# Side-chain swaps in a nanobody against ApaG

The target was the bacterial protein ApaG.

Target sequence: MNTSSLGDNIQIHIETAYLNEQSDPEAHRYVFSYHITITNHNSFPVQLISRRWVITDGNEQIQEVMGEGVVGEQPVIQPGESYSYTSGTVLPTEVGSMQGHYAMVSEALGEFIAPIPPFTLALPNALH

Starting nanobody, numbered sequentially along the chain: EVQLVESGGGLVQAGGSLRLSCVASGIIYSGDFMAWYRQPPGNERDWVATIMGGLPLYADSVKGRFTVSRDNAKNTLYLQMNSLEPEDTATYYCWDLQRNIWGQGTLVTVSS

This is the structural model for those sequences.
């Protein structure tokens, strides 16, 4: 079974925000939140098991984060349904990016990867 | 439903210490992205401290005096407040950023 095709039916939408109060530019600390919505377009339930993040800052330094679940949960997402959560990260630069994947399982067809497309973390005025 | 309940507030003399607790109920979660805010009497709510993945962040006004920490086994967020000043008088709230929920607050009064 080609398990990579199962991930093609997992839609991932991401909204980010800069958390100004928690940030300190003089200390090179830039705090961001991200709100992720995961929609299961497969015809069967899927369960999120773990995540892996690759975080790249504006100096091209890379940090990897791995863990079971998201926000302490391993949700089962029914066909056509969505699951949302919010988390955050700290960058030493005003701009950076995140990408990665969720490891998921379908009881009928086994384990597969849902890729998370790269997205940007930036201050509202970082492009000026 | 997840609910946050703060405790540990009270009356303390300037220079004293208090430890606030925020217990999460309803579900088991990591609580890796949580914060403390405070609202002084007659003023707006101000950020105090955040803990994110074990990384503590502090407002300048409390840096060096307050310590935020998390005990995942007890599902509890702590704020250790040392060298308290009258300007620290406020209702203290915990905030779970991951779920955007707030506790009901615990009052801290620092007298001179």
């Amino acid at each position: 079974m080609n398990t990579s095709s199962l991930g093609d039916n997992i839609q991932i939408h991401i909204e980010t925000a800069y958390l100004n109060e928690q940030s300190d530019p003089e200390a090179h600390r830039y705090v961001f939140s991200y709100h992720i919505t995961i929609t299961n377009h497969n015809s069967f339930p899927v369960q999120l098991i773990s995540r892996r993040w690759v975080i790249t800052d504006g100096n091209e330094q890379i940090q990897e984060v791995m863990g079971e679940g998201v926000v302490g949960e391993q949700p089962v997402i029914q066909p056509g349904e969505s699951y949302s959560y919010t988390s955050g990260t700290v960058l030493p630069t005003e701009v950076g990016s995140m990408q990665g994947h969720y490891a998921m399982v379908s009881e009928a067809l086994g384990e597969f990867i849902a890729p998370i497309p790269p997205f940007t973390l930036a201050l509202p005025n970082a492009l000026h | 439903e997840v609910q946050l309940v703060e405790s540990g507030g009270g009356l303390v003399q300037a220079g004293g210490s208090l430890r606030l607790s925020c217990v999460a109920s309803g579900i088991i979660y990591s609580g890796d992205f949580m914060a403390w805010y405070r609202q002084p009497p007659g003023n707006e709510r101000d950020w105090v401290a955040t803990i994110m993945g074990g990384l503590p962040l502090y407002a300048d006004s409390v840096k060096g005096r307050f310590t935020v920490s998390r005990d995942n086994a007890k599902n509890t967020l702590y704020l250790q407040m040392n060298s308290l000043e009258p300007e620290d008088t406020a209702t203290y709230y915990c905030w779970d950023l991951q779920r955007n929920i707030w506790g009901q607050g615990t009052l801290v009064t620092v007298s001179s």

All structures and binding effects described here were computed, and none was measured in the laboratory.

## Step 1: L55A

The swap L55A left predicted binding about the same. In the binder's CDR2, L55 had rested against target V90, whereas the shorter alanine kept no consistent contact. Binder Q98 also lost its contact with target T86. The leucine's hydrophobic contact therefore seemed to contribute little, and the starting design remained the parent.

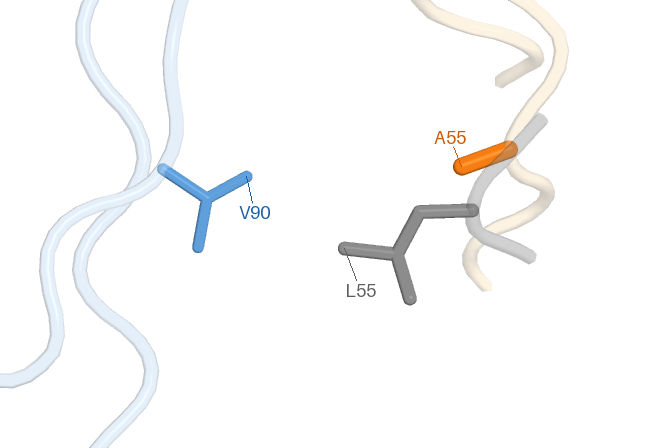
L55A beside target V90, with the old side chain in gray, the new one in orange and target residues in blue. Only one of the repeated predictions is pictured each time, with dashes for its possible hydrogen bonds; the text goes by what most predictions agree on, which may be fewer bonds.

## Step 2: D32Y/L57I

D32Y/L57I was expected to enhance affinity. In CDR1, D32 had made no lasting contact, but tyrosine lay against V71 and G72 in a target loop. In CDR2, L57 had leaned on target R29, while isoleucine only grazed target Q22 and V31. An aromatic ring covering the loop was a plausible gain, although this step could not divide the credit. Both swaps were carried into the new parent.

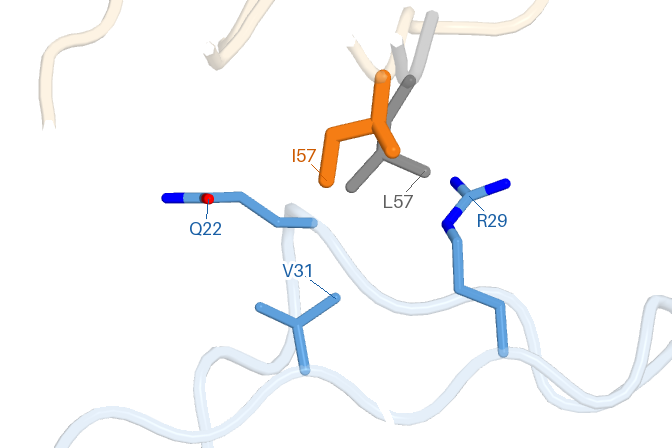
L57I with target Q22, R29 and V31.

## Step 3: Y58Q/Q98W

Y58Q/Q98W ranked far worse than the parent. Y58 in CDR2 had only brushed target R29, while Q98 in CDR3 had sat against target V71 and T86. The variant could not be placed reliably on the target, so its contacts were unknown. Tryptophan may have been too bulky for that site, but the change at 58 could also have mattered. Neither swap was kept.

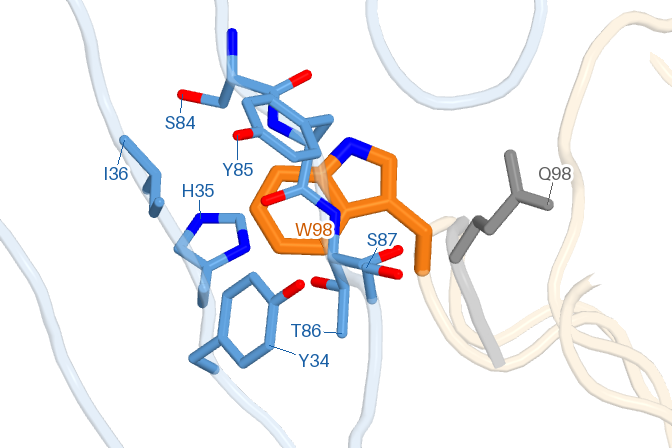
Q98W near target H35, Y85 and T86, with the variant laid onto the parent's pose.

## Step 4: L97D

L97D was predicted to impair binding severely. This CDR3 leucine had made only light contact with target L19, Q22 and T86, yet with aspartate no trustworthy binding arrangement emerged. One possible reason was the cost of shielding a charged group from water in a partly nonpolar space. Leucine stayed.

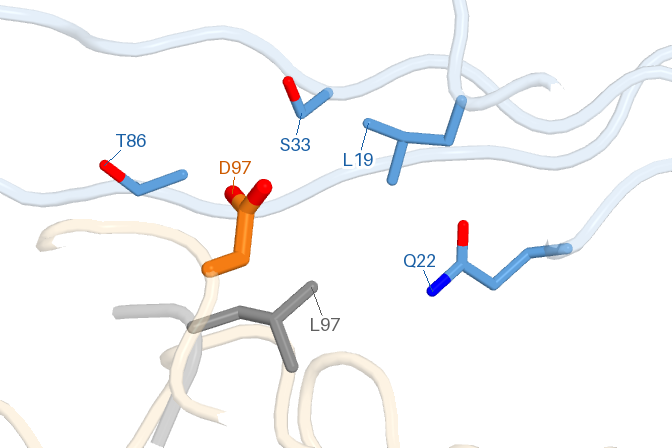
L97D with target L19, Q22, S33 and T86.

## Step 5: Y32N/F33W

Y32N/F33W gave a poorer predicted binder. At CDR1 position 32, asparagine lost the tyrosine's contacts with target V71 and G72. Next door, F33 had lain along target strand residues T86, S87 and G88; tryptophan kept S87 and G88 but exchanged T86 for V31. Binder I57 gained contact with target R29. Either the uncovered loop or the larger ring could have been responsible, and the parent was retained.

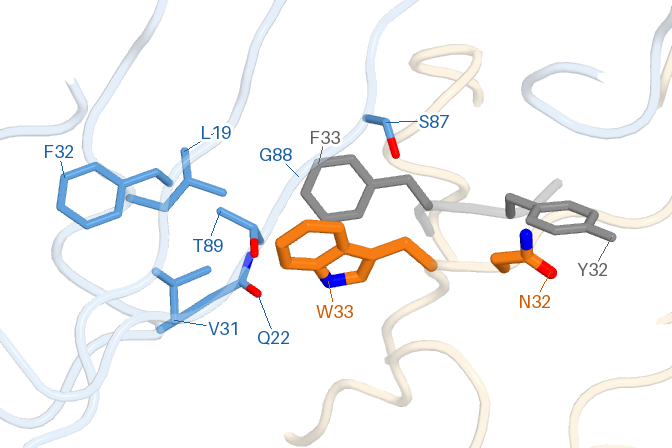
Y32N/F33W with target residues including V31, S87 and G88.

## Step 6: Q98D

Q98D was expected to reduce affinity sharply. Glutamine had fitted against target V71 and T86, whereas the aspartate variant had no dependable modelled position on the target. A negative charge may have been hard to accommodate between a valine and a threonine, which offer no countercharge. The swap was discarded.

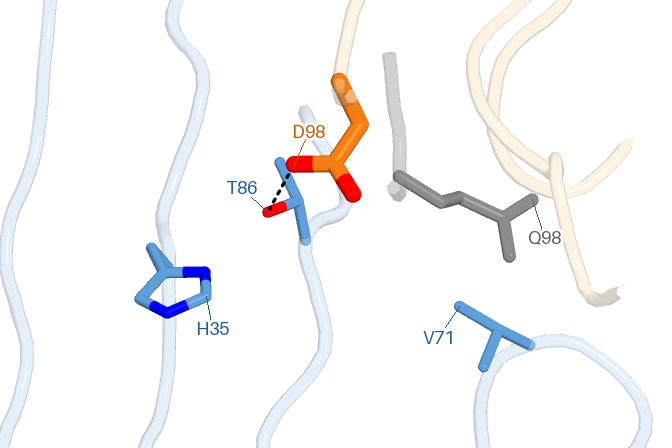
Q98D with target H35, V71 and T86.

## Step 7: M52I

With M52I, the design became a better predicted binder. The CDR2 methionine had contacted target V31 and G88, while isoleucine kept only G88, so the contacts alone did not explain the gain. Isoleucine branches close to the backbone and is less flexible, and it may have paid a smaller price for settling against the strand. This variant became the parent.

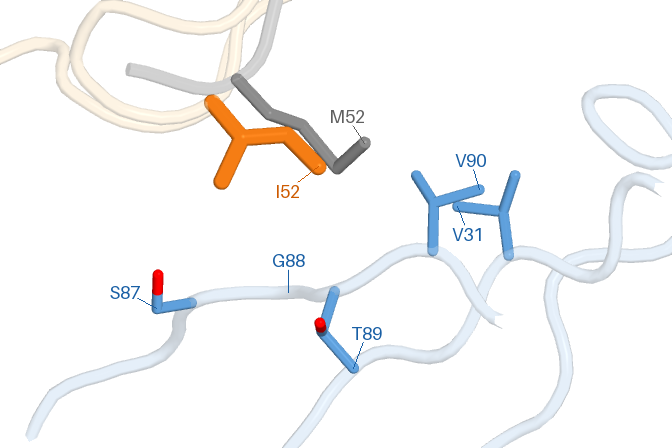
M52I with target V31, S87, G88, T89 and V90.

## Step 8: F33R

F33R ranked far worse. In the parent, the CDR1 phenylalanine had covered target S33, T86, S87 and G88; with arginine, the predicted placement of the binder became unreliable. These small, uncharged target residues probably suited a flat ring much better than a long, charged side chain. Phenylalanine was retained.

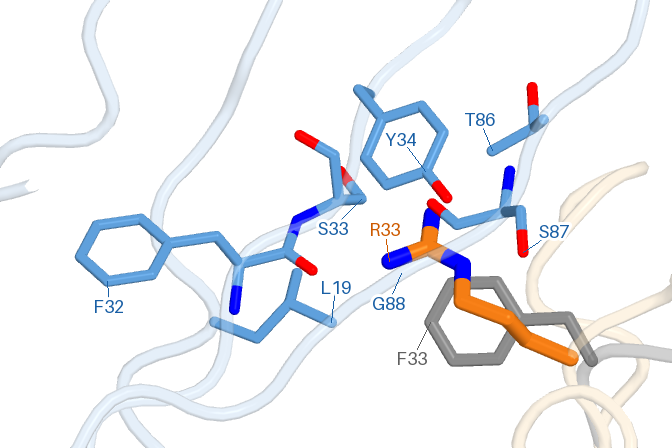
F33R near target S33, T86, S87 and G88, with the variant laid onto the parent's pose.

## Step 9: S30A

S30A made no clear difference to predicted affinity. The CDR1 serine had skimmed target V71 and E73, and alanine still skimmed V71. The serine hydroxyl apparently added little in this parent, which was left unchanged.

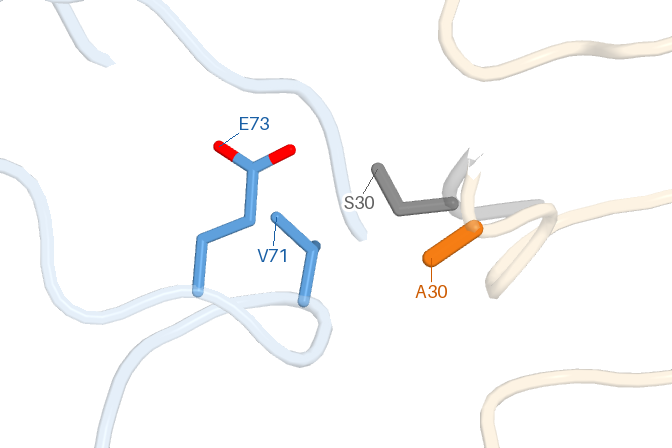
S30A with target V71 and E73.

## Step 10: I57L

Reversing an earlier swap with I57L was predicted to impair binding. Isoleucine in CDR2 now lay against target R29 and V90, whereas leucine contacted V31 instead. Since the two side chains are isomers, the preference probably reflected where they branch. It also suggested that L57I had contributed in step 2, although the parent had changed since then. Isoleucine stayed.

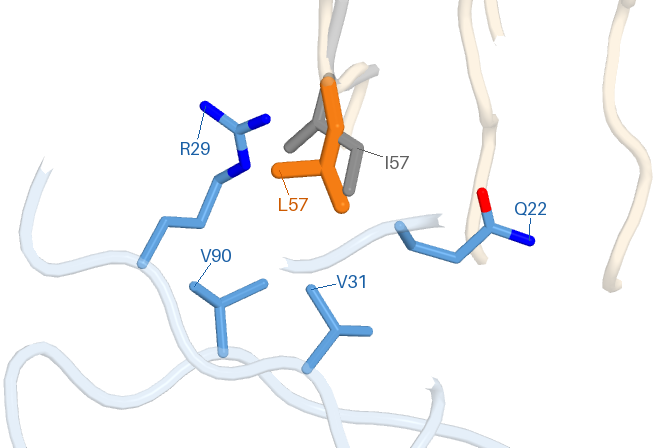
I57L with target Q22, R29, V31 and V90.

## Step 11: Y58H

Y58H ranked about level with the parent. Histidine, like tyrosine, made only glancing contact with target R29, and binder L55 gained contact with target V90. This peripheral CDR2 position seemed to tolerate a smaller polar ring, but with no advantage the swap was not adopted.

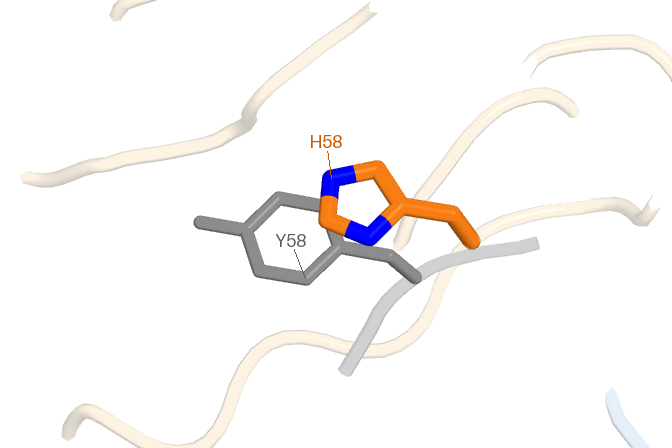
Y58H, with no target residue close enough to be drawn.

## Step 12: F33L/T50S

The pair F33L/T50S was expected to reduce affinity. Leucine in CDR1 kept the phenylalanine's contacts with target S33, T86 and S87 but missed G88. In CDR2, serine preserved the threonine's hydrogen bond to target Q22, in a helix, but lost the close fit against it. Binder I52 gained contacts with target V31 and T89. Each swap removed nonpolar surface, so either could have caused the decline, and both were dropped.

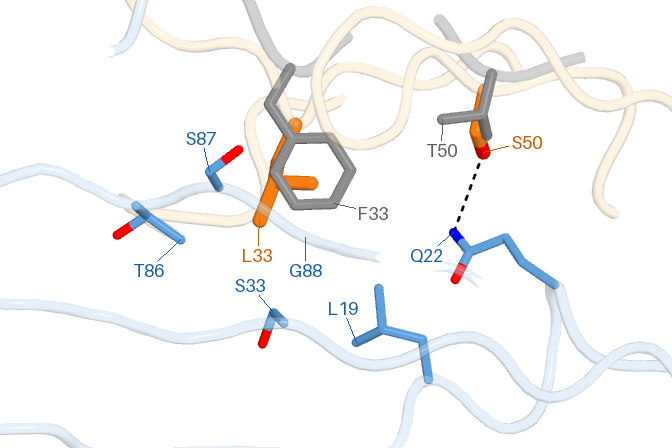
F33L/T50S with target residues including Q22, T86, S87 and G88.

## Step 13: Q98N

Q98N was predicted to improve binding greatly. In the current parent, the CDR3 glutamine had only loosely met target V71 and T86. Asparagine nestled against V71 and formed a hydrogen bond with the T86 backbone, while binder S30 gained contact with target G72.

Shortening the side chain by one methylene apparently put the amide at the right distance from the strand. Aspartate has similar length but is charged and cannot donate a side-chain hydrogen bond, which could explain its very different outcome in step 6. The N98 variant became the parent.

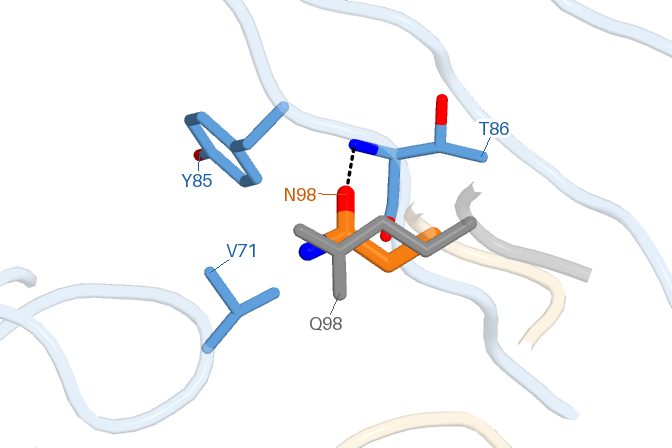
Q98N with target V71, Y85 and T86.

## Step 14: F33K

F33K produced a much poorer predicted binder. Where the ring had covered target T86, S87 and G88, lysine only grazed L19, S33 and T86. The binder shifted, bringing its I52 onto target L19 and S87 and its L55 onto target G88.

Binder S30 lost its hydrogen bond to the target V71 backbone and its contact with G72, and binder Y32 lost its hydrogen bond to target R51. The ring thus seemed to position the rest of CDR1, and the swap was rejected.

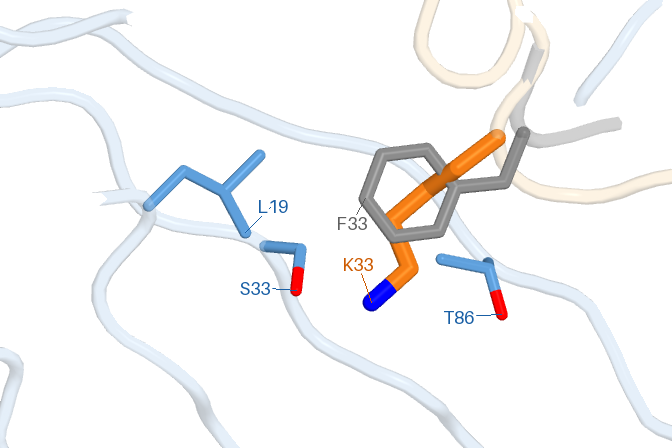
F33K with target L19, S33 and T86, with the parent laid onto the new pose.

## Step 15: Y58N/N98L

Y58N/N98L was expected to reduce affinity substantially. N58 lost the tyrosine's faint contact with target R29. L98 rested on target T86 but gave up the backbone hydrogen bond and the contact with V71. As the binder moved, its F33 gained target L19 and S33, while its S30 detached from target V71 and G72 and its Y32 lost the bond to target R51. Removing the amide at 98 was a likely cause, though not an isolated one. The parent stood.

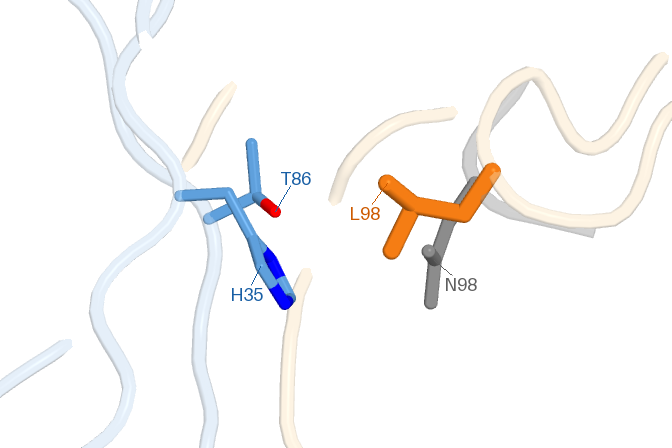
N98L with target H35 and T86, with the parent laid onto the new pose.

## Step 16: F33W

On its own, F33W ranked far worse. Tryptophan kept target S87 and G88, lost T86, and spread onto L19, V31, F32 and S33, while binder W47 gained target E21. However, binder S30 again lost its hold on target V71 and G72, and binder Y32 its bond to target R51. The larger ring seemed to gain local contact at the expense of its CDR1 neighbors, and it was not kept.

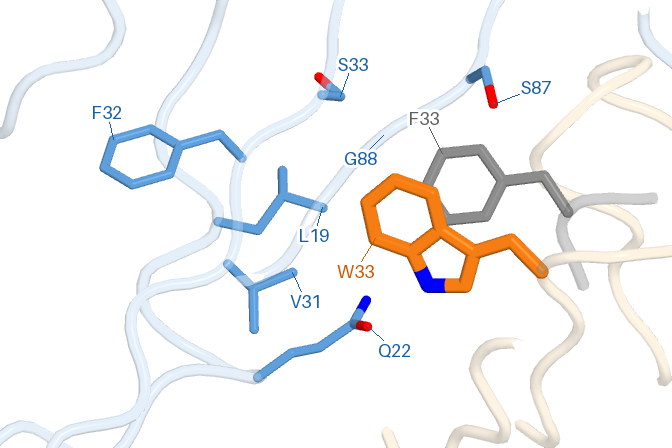
F33W with target residues including L19, V31, S33, S87 and G88.

## Step 17: T50V/Y58F

T50V/Y58F, which removed a hydroxyl from each of two CDR2 residues, was predicted to impair binding markedly. Valine still lay against target Q22 but could not make the threonine's hydrogen bond, and F58 lost the light contact with target R29.

In the framework, binder Y37 lost its hydrogen bond to target E21; W47 met that glutamate, but so did the like charge of D46, which came close. Binder S30 lost target G72, and binder Y32 its bond to target R51. The missing hydroxyl at 50 was a plausible cause, but Y58F could not be excluded. Neither was carried forward.

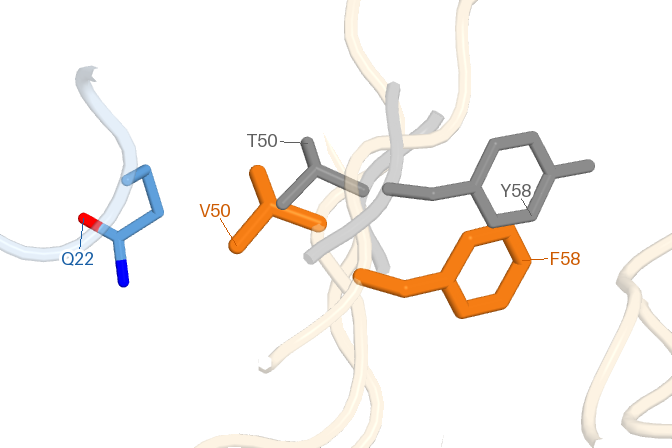
T50V/Y58F with target Q22.

## Step 18: F33Q

The F33Q variant was a far poorer predicted binder. Of the ring's contacts with target T86, S87 and G88, glutamine retained only T86. The pose changed: binder I52 met target L19 and S87, and binder S30 bonded to target E73 but left G72. Binder Y32 lost both target R51 and V71. Since glutamine is neutral, charge alone seemed insufficient to explain the losses at position 33, and shape probably mattered too. Phenylalanine stayed.

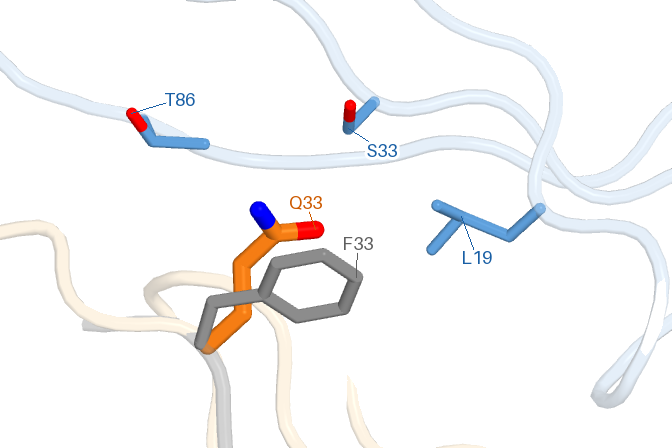
F33Q with target L19, S33 and T86, with the parent laid onto the new pose.

## Step 19: P56T

P56T ranked far worse, although neither residue at this CDR2 position made persistent contact with the target. Binder F33 gained target L19 and binder S30 lost target G72, changes that hardly accounted for so large a drop. Proline restricts the backbone and may have held CDR2 in a suitable shape. The swap was discarded.

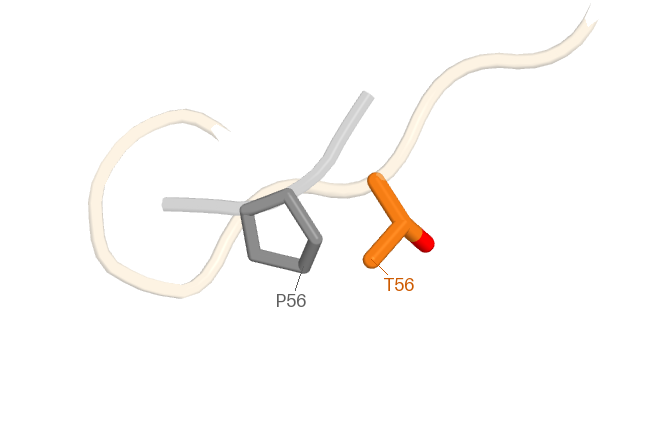
P56T, with no target residue close enough to be drawn.

## What the predictions favored against ApaG

The best design came from step 13. It carried D32Y/M52I/L57I/Q98N, ranked far better than the start and had a confidently predicted interface.

Final sequence: EVQLVESGGGLVQAGGSLRLSCVASGIIYSGYFMAWYRQPPGNERDWVATIIGGLPIYADSVKGRFTVSRDNAKNTLYLQMNSLEPEDTATYYCWDLNRNIWGQGTLVTVSS

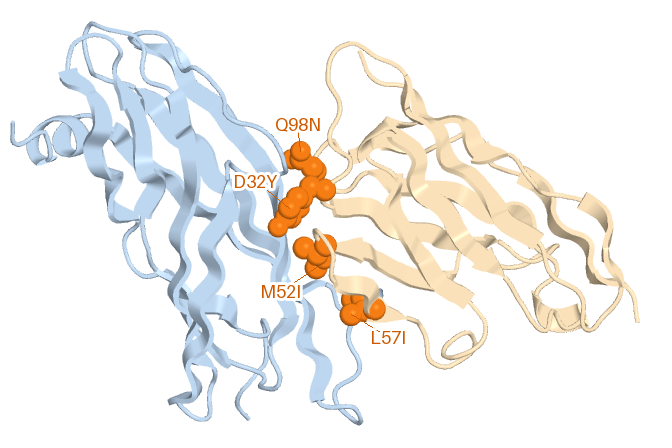
The final complex, with the target in pale blue, the binder in pale orange and the side chains that differ from the start as orange spheres.

Along the target's T86–G88 strand, the predictions favored phenylalanine at binder position 33, compact isoleucine at 52, and asparagine at 98, whose short, neutral amide bonded to the backbone. Isoleucine at 57 suited the adjoining patch of target R29, V31 and V90.

Around the target's V71–E73 loop, the favored design used S30 for a backbone hydrogen bond, Y32 to cover V71 and bond to target R51, and R99 for a salt bridge with E73. At the target helix, binder Y37 bonded to E21, binder T50 bonded to Q22, and binder W47 lay against Q22 and R29. The roles of Y37, W47 and R99 were never tested by swaps, and the evidence for Y32 and T50 came from paired swaps. Like-charge approaches, of binder D60 to target D24 and binder K63 to target R29, also remained untested.

The predictions argued against larger, charged or flexible polar side chains at 33, aspartate at 97 or 98, and replacing P56 with threonine. Positions 30, 55 and 58 each tolerated a swap in earlier parents. Overall, they favored side chains whose length and shape fitted the strand while preserving the surrounding hydrogen bonds, even over larger ones that touched more of the target.